# A nanobody against a bacterial nucleotidyltransferase domain protein

## The target and its site

The target was a bacterial protein containing a polymerase beta nucleotidyltransferase domain; the sequence used may cover only one domain.

Target sequence: MNYIADKIKHELGKRNIPVLKLILFGSRARGDERADSDWDILAVTGRTVEWKEKREIWFELSSALSEQGLSVDIMIKSDEEFSRDSSDKGKVSYYSCKEGVML

The site combined a helix bearing Trp51, Arg55, Trp58, Phe59 and Ser62 with an acidic patch formed by Asp38, Asp40 and Asp73. Beside the patch lay Met75, Lys77, Lys91 and Val92. The binder was a 119-residue nanobody, numbered here sequentially rather than by an antibody scheme.

Starting nanobody: QVQLVESGGGLVQAGGSLRLSCAASGSGLRIYDMGWYRQAPGKQRELVAAIARDGETDYADSVKGRFTISRDNAKNTVYLQMNSLKPGDTAVYYCNLLARVGGRLRDYWGQGTQVTVSS

In silico complex, binder last:
């Protein structure tokens, strides 16, 4: 857990993206995961991150974490996007508020 | 082996509509993002629309309000409904997946389907 959070903070820090929250959600937060389940992480950030930059971040983190056998699904939302989406039952922000574990 | 089957392209008059589909298959395939990119002659390939596993969408400004992306996770299929088409939408449209087969995260691309909008 701490290793994944530290890698995320490191990679976002290199890009000058403030990390306001890291939230574990999904099966591992609920405790119903399989051994091969993804680590579902929502990073709430202090600035908007464009789709292209989000993909670059995900590829870099995936490369580093897969060397340790870790499969991580990382979603990035600005604080504003997180707040707006948290009332929308079809969005990950809503579910992370309901079931998430702060890291 | 990942296979992408694209359909729905063609020739249409301005103001018309088309619906693109892209069905993905492959053993051990775990799909995260699905989307559509397009490339017109002499231009760089650009994102048209993308949809995350949880249904969150992103659209190019030029298509907002006219195009709708959706996905059917049970069928591993992404759709692009294109309404109010304009000649400037003429391009080859490529299906894209962000996915894993095994542990590696990769982009998978369709072969592309031509969309031509006549004035």

At the start, CDR1 and CDR2 reached the acidic patch, CDR2 extended toward the target's Lys77, and CDR3 lay against the helix. All structures and binding outcomes here were computed, and none was checked by experiment. Each mutant was built on the running best and compared with it.

## CDR2 and the CDR3 contact with the helix

With asparagine in place of Asp54 in CDR2, the nanobody was predicted to bind worse. The aspartate had packed against the target's Met75 and hydrogen-bonded to the backbone of Val92. The mutant could not be placed reliably on the target, so its contacts were unknown. Since the two side chains are nearly the same size, the carboxylate itself probably mattered.

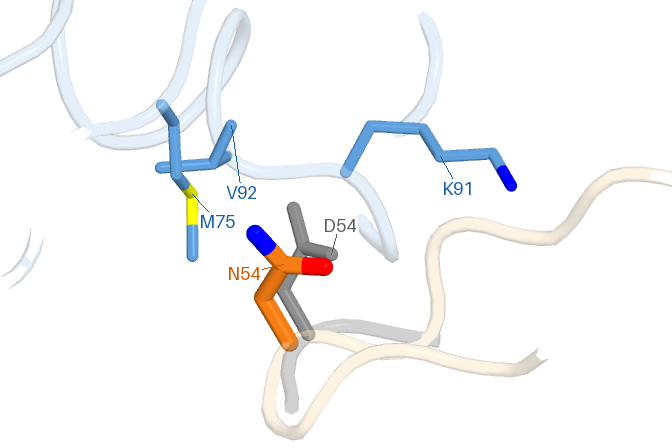
Asparagine in place of Asp54, overlaid on the earlier pose near target Met75, Lys91 and Val92, with the old side chain gray, the new one orange and the target blue. Throughout, dashed lines are the polar contacts of just the one model drawn; the text follows the consensus of the predictions, so the two can differ.

Phenylalanine in place of Leu105 in CDR3 also impaired predicted binding. The leucine had rested on the target's Trp58, Phe59 and Ser62, and the mutant had no trustworthy pose. An aromatic ring might seem a natural partner for that surface, but there may have been too little room for it.

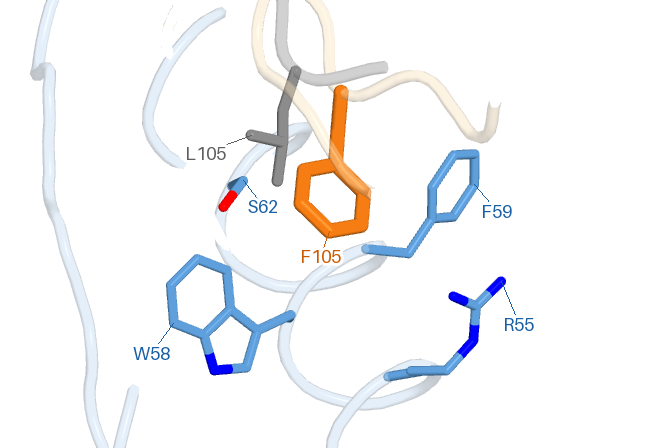
Phenylalanine in place of Leu105, with target Arg55, Trp58, Phe59 and Ser62.

With tyrosine in place of Gly55 in CDR2, predicted affinity held about level. The glycine had only grazed the target's Lys91, and the tyrosine merely brushed Gly90 and Lys91. This rim position apparently had space for a ring but little for it to grip, and the swap was not kept.

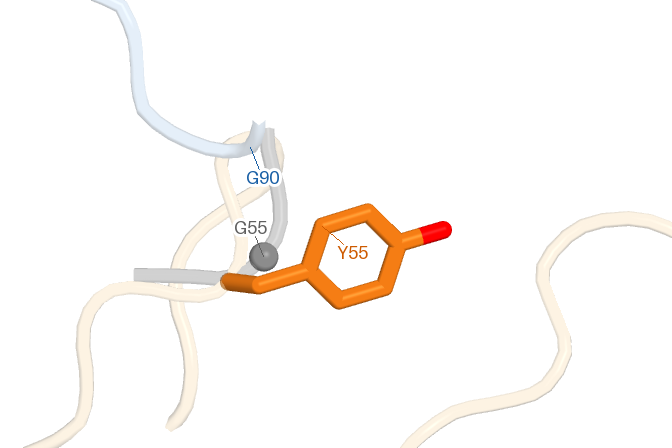
Tyrosine in place of Gly55, with target Gly90.

A mutant with leucine in place of Asp54 and histidine in place of Arg100 was expected to bind worse. Leu54 packed against the target's Phe25 and Val92, giving up the Met75 contact and the hydrogen bond. In CDR3, Arg100 had hydrogen-bonded to the target's Ser62, Ser71 and the backbone of Val72, whereas the shorter histidine hardly reached Ser62. Both swaps removed polar contacts, so neither could be blamed alone.

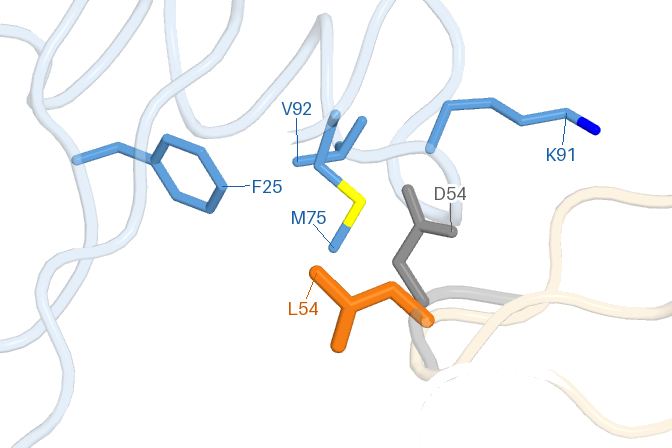
Leucine in place of Asp54, with target Phe25, Met75, Lys91 and Val92.

Alanine in place of Asp107 in CDR3 severely impaired predicted binding. The aspartate had formed a salt bridge with the target's Arg55 and packed against Phe59. No dependable pose emerged without it, suggesting that this charge pair anchored CDR3 to the helix.

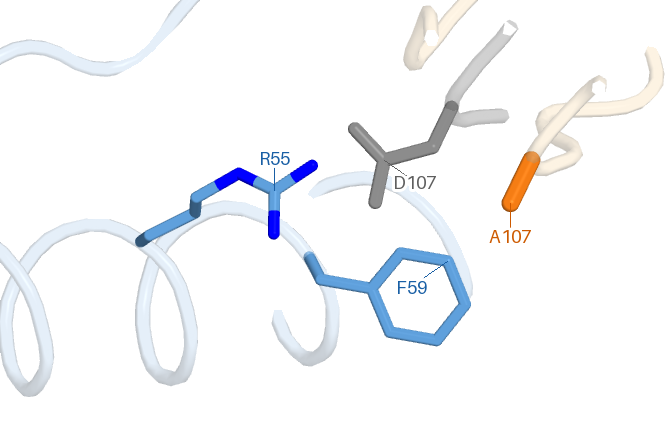
Alanine in place of Asp107, with target Arg55 and Phe59.

As a result of alanine in place of Leu105, predicted affinity increased, and this mutant became the running best. Of the leucine's partners on the target, alanine retained only Trp58. Elsewhere, the binder's Leu98 began packing against Arg55, and its Arg30 gained a hydrogen bond to the backbone of Asp36. Taken with the phenylalanine result, this suggested that a small side chain let CDR3 settle more comfortably against the helix.

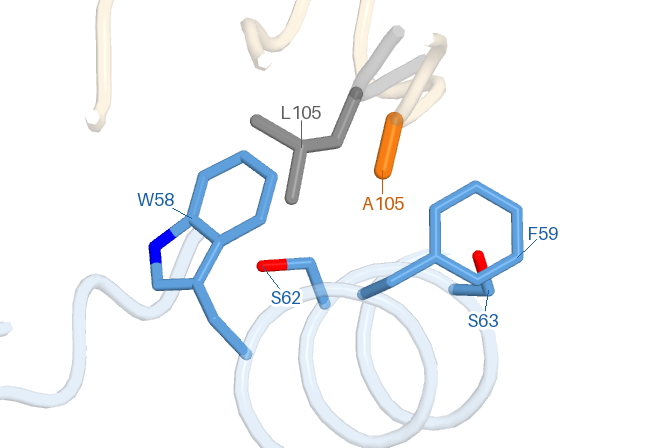
Alanine in place of Leu105, with target Trp58, Phe59, Ser62 and Ser63.

## The charged rim and the surface around Trp58

With aspartate in place of Glu56 in CDR2, the nanobody was predicted to bind about as well as the running best, which stayed unchanged. The glutamate had formed salt bridges with the target's Lys54 and Lys77 while lying near Glu81. The aspartate paired with Lys77 and Lys91 and lay near Asp85. The binder's Gly55 gained a backbone hydrogen bond to Lys91, while Leu98 lost its packing on Arg55. On this rim of mixed charges, one set of partners seemed as good as the other.

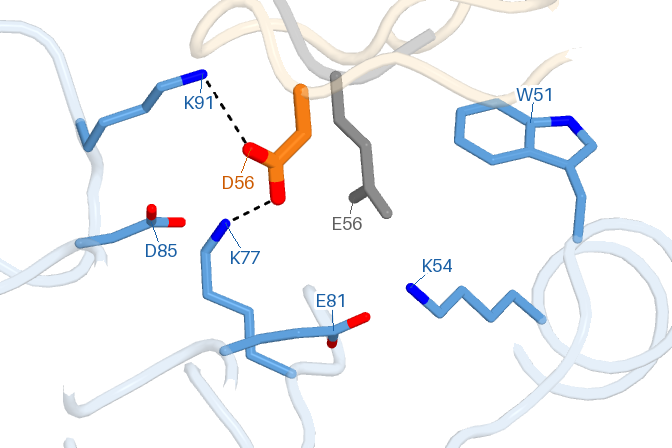
Aspartate in place of Glu56, with target Trp51, Lys54, Lys77, Glu81, Asp85 and Lys91.

Glutamate in place of Tyr32 in CDR1, together with glycine in place of Arg104 in CDR3, weakened predicted binding. Like the tyrosine, Glu32 packed against the target's Trp58, but it brought a negative charge close to Asp73. Arg104 had made no stable contact, and the glycine only skimmed the target's Ser66. The binder also lost the hydrogen bonds from Arg30 to Asp36 and from Arg100 to Ser62, along with the packing of Asp54 on Val92. Repulsion from the acidic patch was a plausible cause, though a more flexible CDR3 could have contributed.

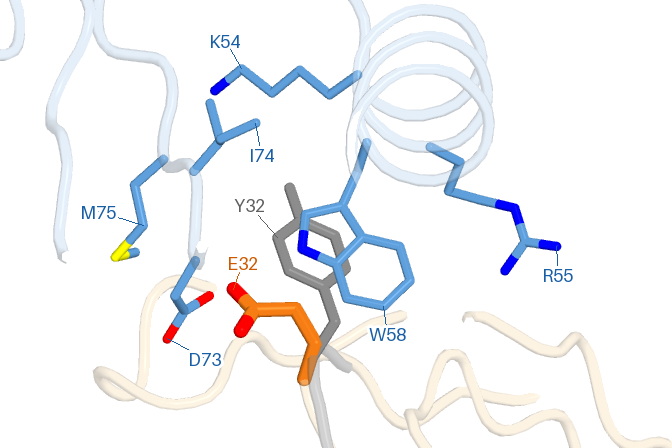
Glutamate in place of Tyr32, with target Lys54, Arg55, Trp58, Asp73, Ile74 and Met75.

With phenylalanine in place of Leu98 in CDR3, computed affinity decreased. The ring kept the leucine's contacts with the target's Arg55 and Trp58 and added Phe59, and the binder's Asp33 gained a hydrogen bond to Trp51. However, Arg53 lost its salt bridge to the target's Asp40, and Arg30 its bond to Asp36. Extra bulk against the helix may have shifted the binder away from the acidic patch.

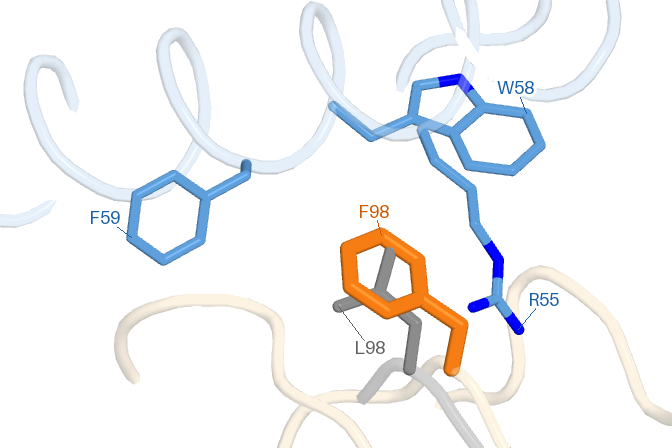
Phenylalanine in place of Leu98, with target Arg55, Trp58 and Phe59.

Given aspartate in place of Glu56 and asparagine in place of Asp58, both in CDR2, the nanobody was expected to bind much as before, and neither swap was kept. Asp56 again traded the target's Lys54 for Lys91 while retaining Lys77, and Asn58 packed against Trp51 as the aspartate had. Arg30 lost its bond to Asp36 without evident cost. Because the swap at 56 had been neutral alone, the negative charge at 58 appeared dispensable.

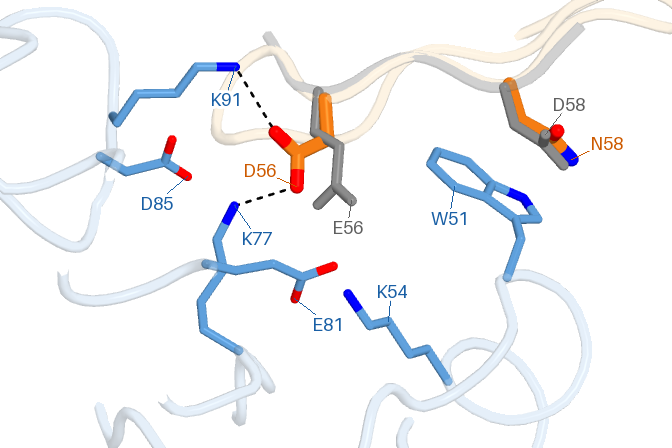
Aspartate in place of Glu56 and asparagine in place of Asp58, with target Trp51, Lys54, Lys77, Glu81, Asp85 and Lys91.

Tyrosine in place of Arg100 impaired modelled binding. The ring packed against the target's Ser62 but made none of the arginine's hydrogen bonds to Ser62, Ser71 and Val72, and the bond from Arg30 to Asp36 again disappeared. As with histidine earlier, a ring seemed unable to replace a long, flexible hydrogen-bond donor spanning helix and strand.

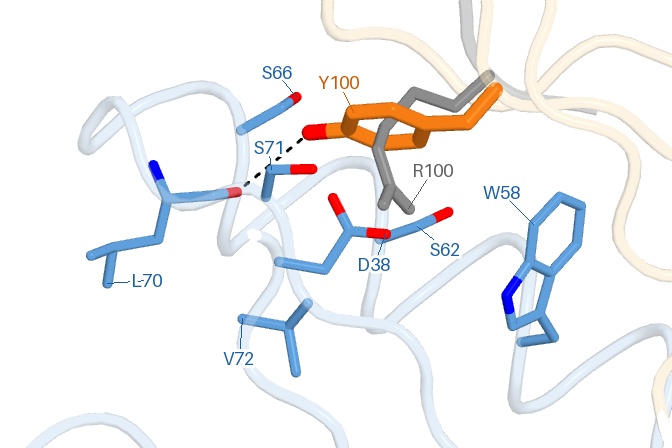
Tyrosine in place of Arg100, with target Asp38, Trp58, Ser62, Ser66, Leu70, Ser71 and Val72.

## CDR1 and the loop flanks

With lysine in place of Arg30 and phenylalanine in place of Tyr32, predicted affinity held roughly steady, and the running best was unchanged. Lys30 preserved the salt bridge to the target's Asp38 and packed against it, shedding both the bond to Asp36 and an unfavorable approach to Arg34. Phe32 stayed on Trp58 and also touched Asp73. A positive charge and an aromatic ring appeared sufficient at these CDR1 positions.

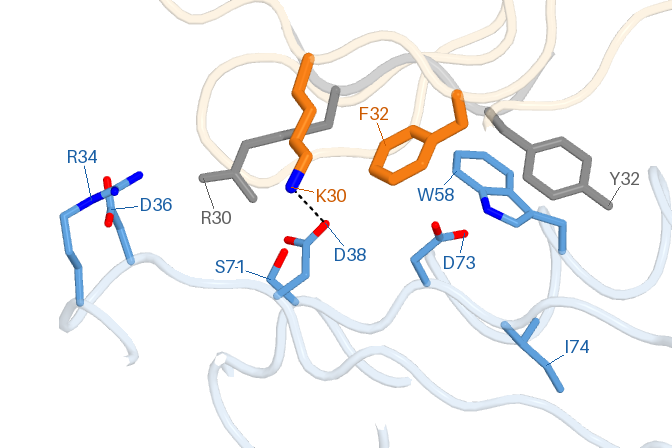
Lysine in place of Arg30 and phenylalanine in place of Tyr32, with target Arg34, Asp36, Asp38, Trp58, Ser71, Asp73 and Ile74.

With isoleucine in place of Gly28 in CDR1, the nanobody was predicted to bind better, and this mutant became the running best. Neither residue made stable contact with the target. Nearby, however, Arg30 exchanged its bond to Asp36 for salt bridges with Asp40 and Asp73, and Asp33 gained a hydrogen bond to Trp51. The effect was presumably indirect: replacing a flexible glycine may have favored a loop shape that directed Arg30 into the acidic patch.

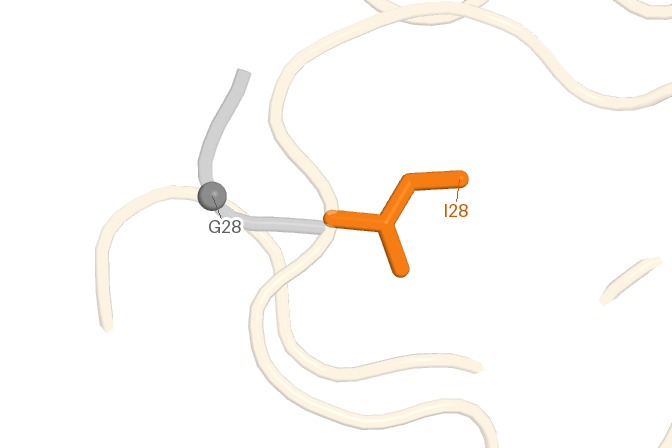
Isoleucine in place of Gly28, with the old binder overlaid on the new pose and no target residue close enough to draw.

Proline in place of Gly55, together with lysine in place of Asp58, improved predicted binding, and both swaps were carried forward. Their own contacts were unchanged: position 55 grazed the target's Lys91, and position 58 packed against Trp51. The gains lay elsewhere, with Arg53 packing against the target's Phe25 and Met75, and Arg30 against Asp73. Proline may have stiffened the CDR2 turn, and lysine may have suited the target's nearby Glu50, though no salt bridge was seen. Neither swap was tested alone.

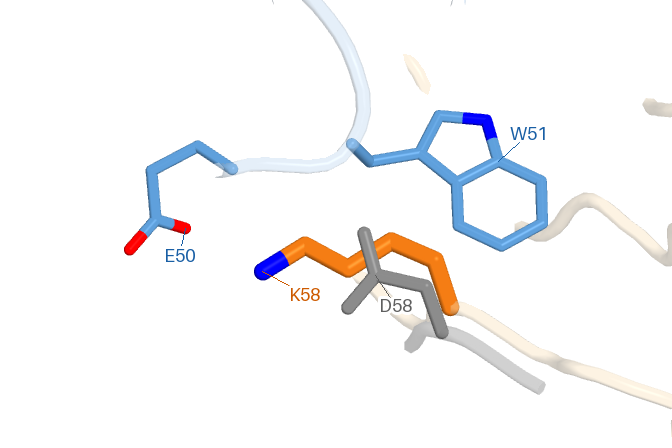
Lysine in place of Asp58, with target Glu50 and Trp51.

When asparagine was put in place of Asp54 on this running best, predicted affinity decreased sharply. Here the aspartate had formed a salt bridge with the target's Lys77, hydrogen-bonded to Lys91 and Val92, and packed against both of those and Met75, despite lying near Asp85. Asparagine retained only the packing on Met75 and Val92. The binder's Arg53 lost Phe25 and its salt bridge to Asp40, and Tyr32 lost Arg55. New packing of Asp33 on Trp58 and Arg53 on Asp73 did not compensate. The carboxylate seemed to hold the surrounding loop in position.

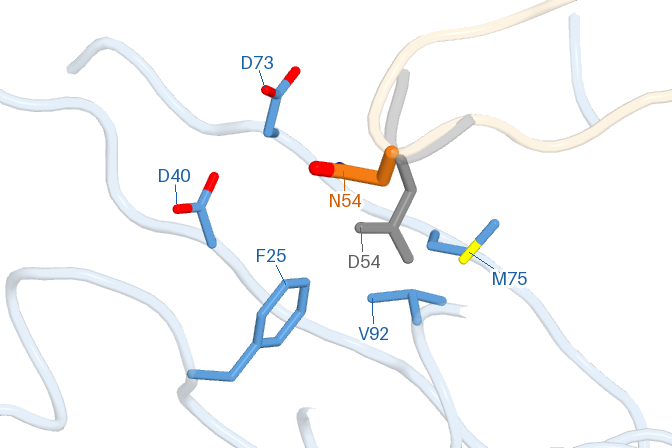
Asparagine in place of Asp54, with the old binder overlaid on the new pose and target Phe25, Asp40, Asp73, Met75 and Val92.

With threonine in place of Asn96 and leucine in place of Arg104, both in CDR3, the nanobody was expected to bind far worse. Asn96 had hydrogen-bonded to the target's Arg55, while Arg104 had no stable partner, and the mutant yielded no reliable pose. Losing the Arg55 bond was a plausible cause. Still, both mutants that replaced Arg104 fared worse, each with another swap, so a role for that residue could not be excluded.

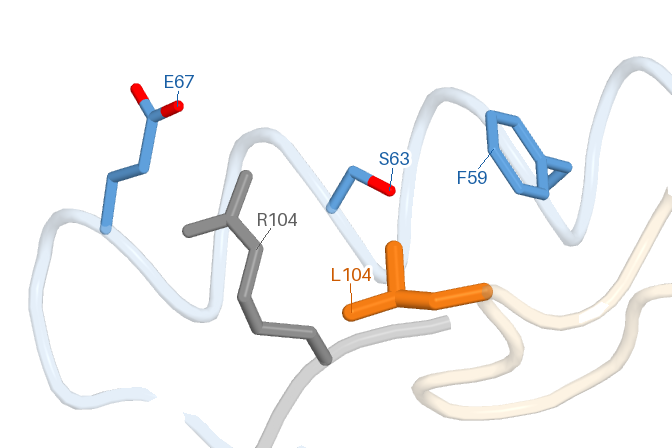
Leucine in place of Arg104, overlaid on the earlier pose near target Phe59, Ser63 and Glu67.

## The resulting design

The best design overall carried isoleucine in place of Gly28, proline in place of Gly55, lysine in place of Asp58 and alanine in place of Leu105. It was predicted to bind far better than the starting nanobody, and its interface was modelled with confidence.

Final nanobody: QVQLVESGGGLVQAGGSLRLSCAASGSILRIYDMGWYRQAPGKQRELVAAIARDPETKYADSVKGRFTISRDNAKNTVYLQMNSLKPGDTAVYYCNLLARVGGRARDYWGQGTQVTVSS

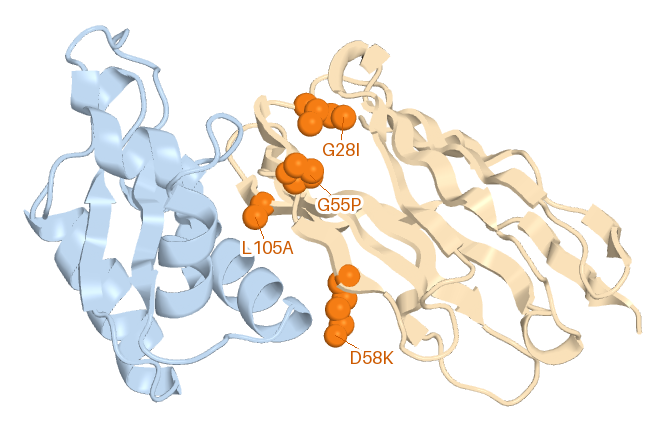
The whole final complex, with the target pale blue, the binder pale orange and the side chains that differ from the start as orange spheres.

## What this target wanted from a binder

The predictions favored keeping the binder's polar anchors: Asp54 beside the target's Lys77, Lys91 and Val92, Asp107 against Arg55, and Arg100 reaching Ser62, Ser71 and Val72. Asn96 also bonded to Arg55, although its importance was never isolated. The acidic patch was best met with positive charge from binder positions 30 and 53, and an uncharged aromatic at 32 suited the target's Trp58.

Against the helix, the models preferred modest side chains, with leucine at binder position 98 and alanine at 105. The rim was more tolerant, accepting either acid at 56 and varied residues at 55 and 58. Loop shape probably mattered too, given the predicted gain from isoleucine at 28 without any stable contact of its own. The predictions argued against neutralizing Asp54 or Asp107, putting rings at 98, 100 or 105, and, less certainly, bringing an acid close to the target's Asp73.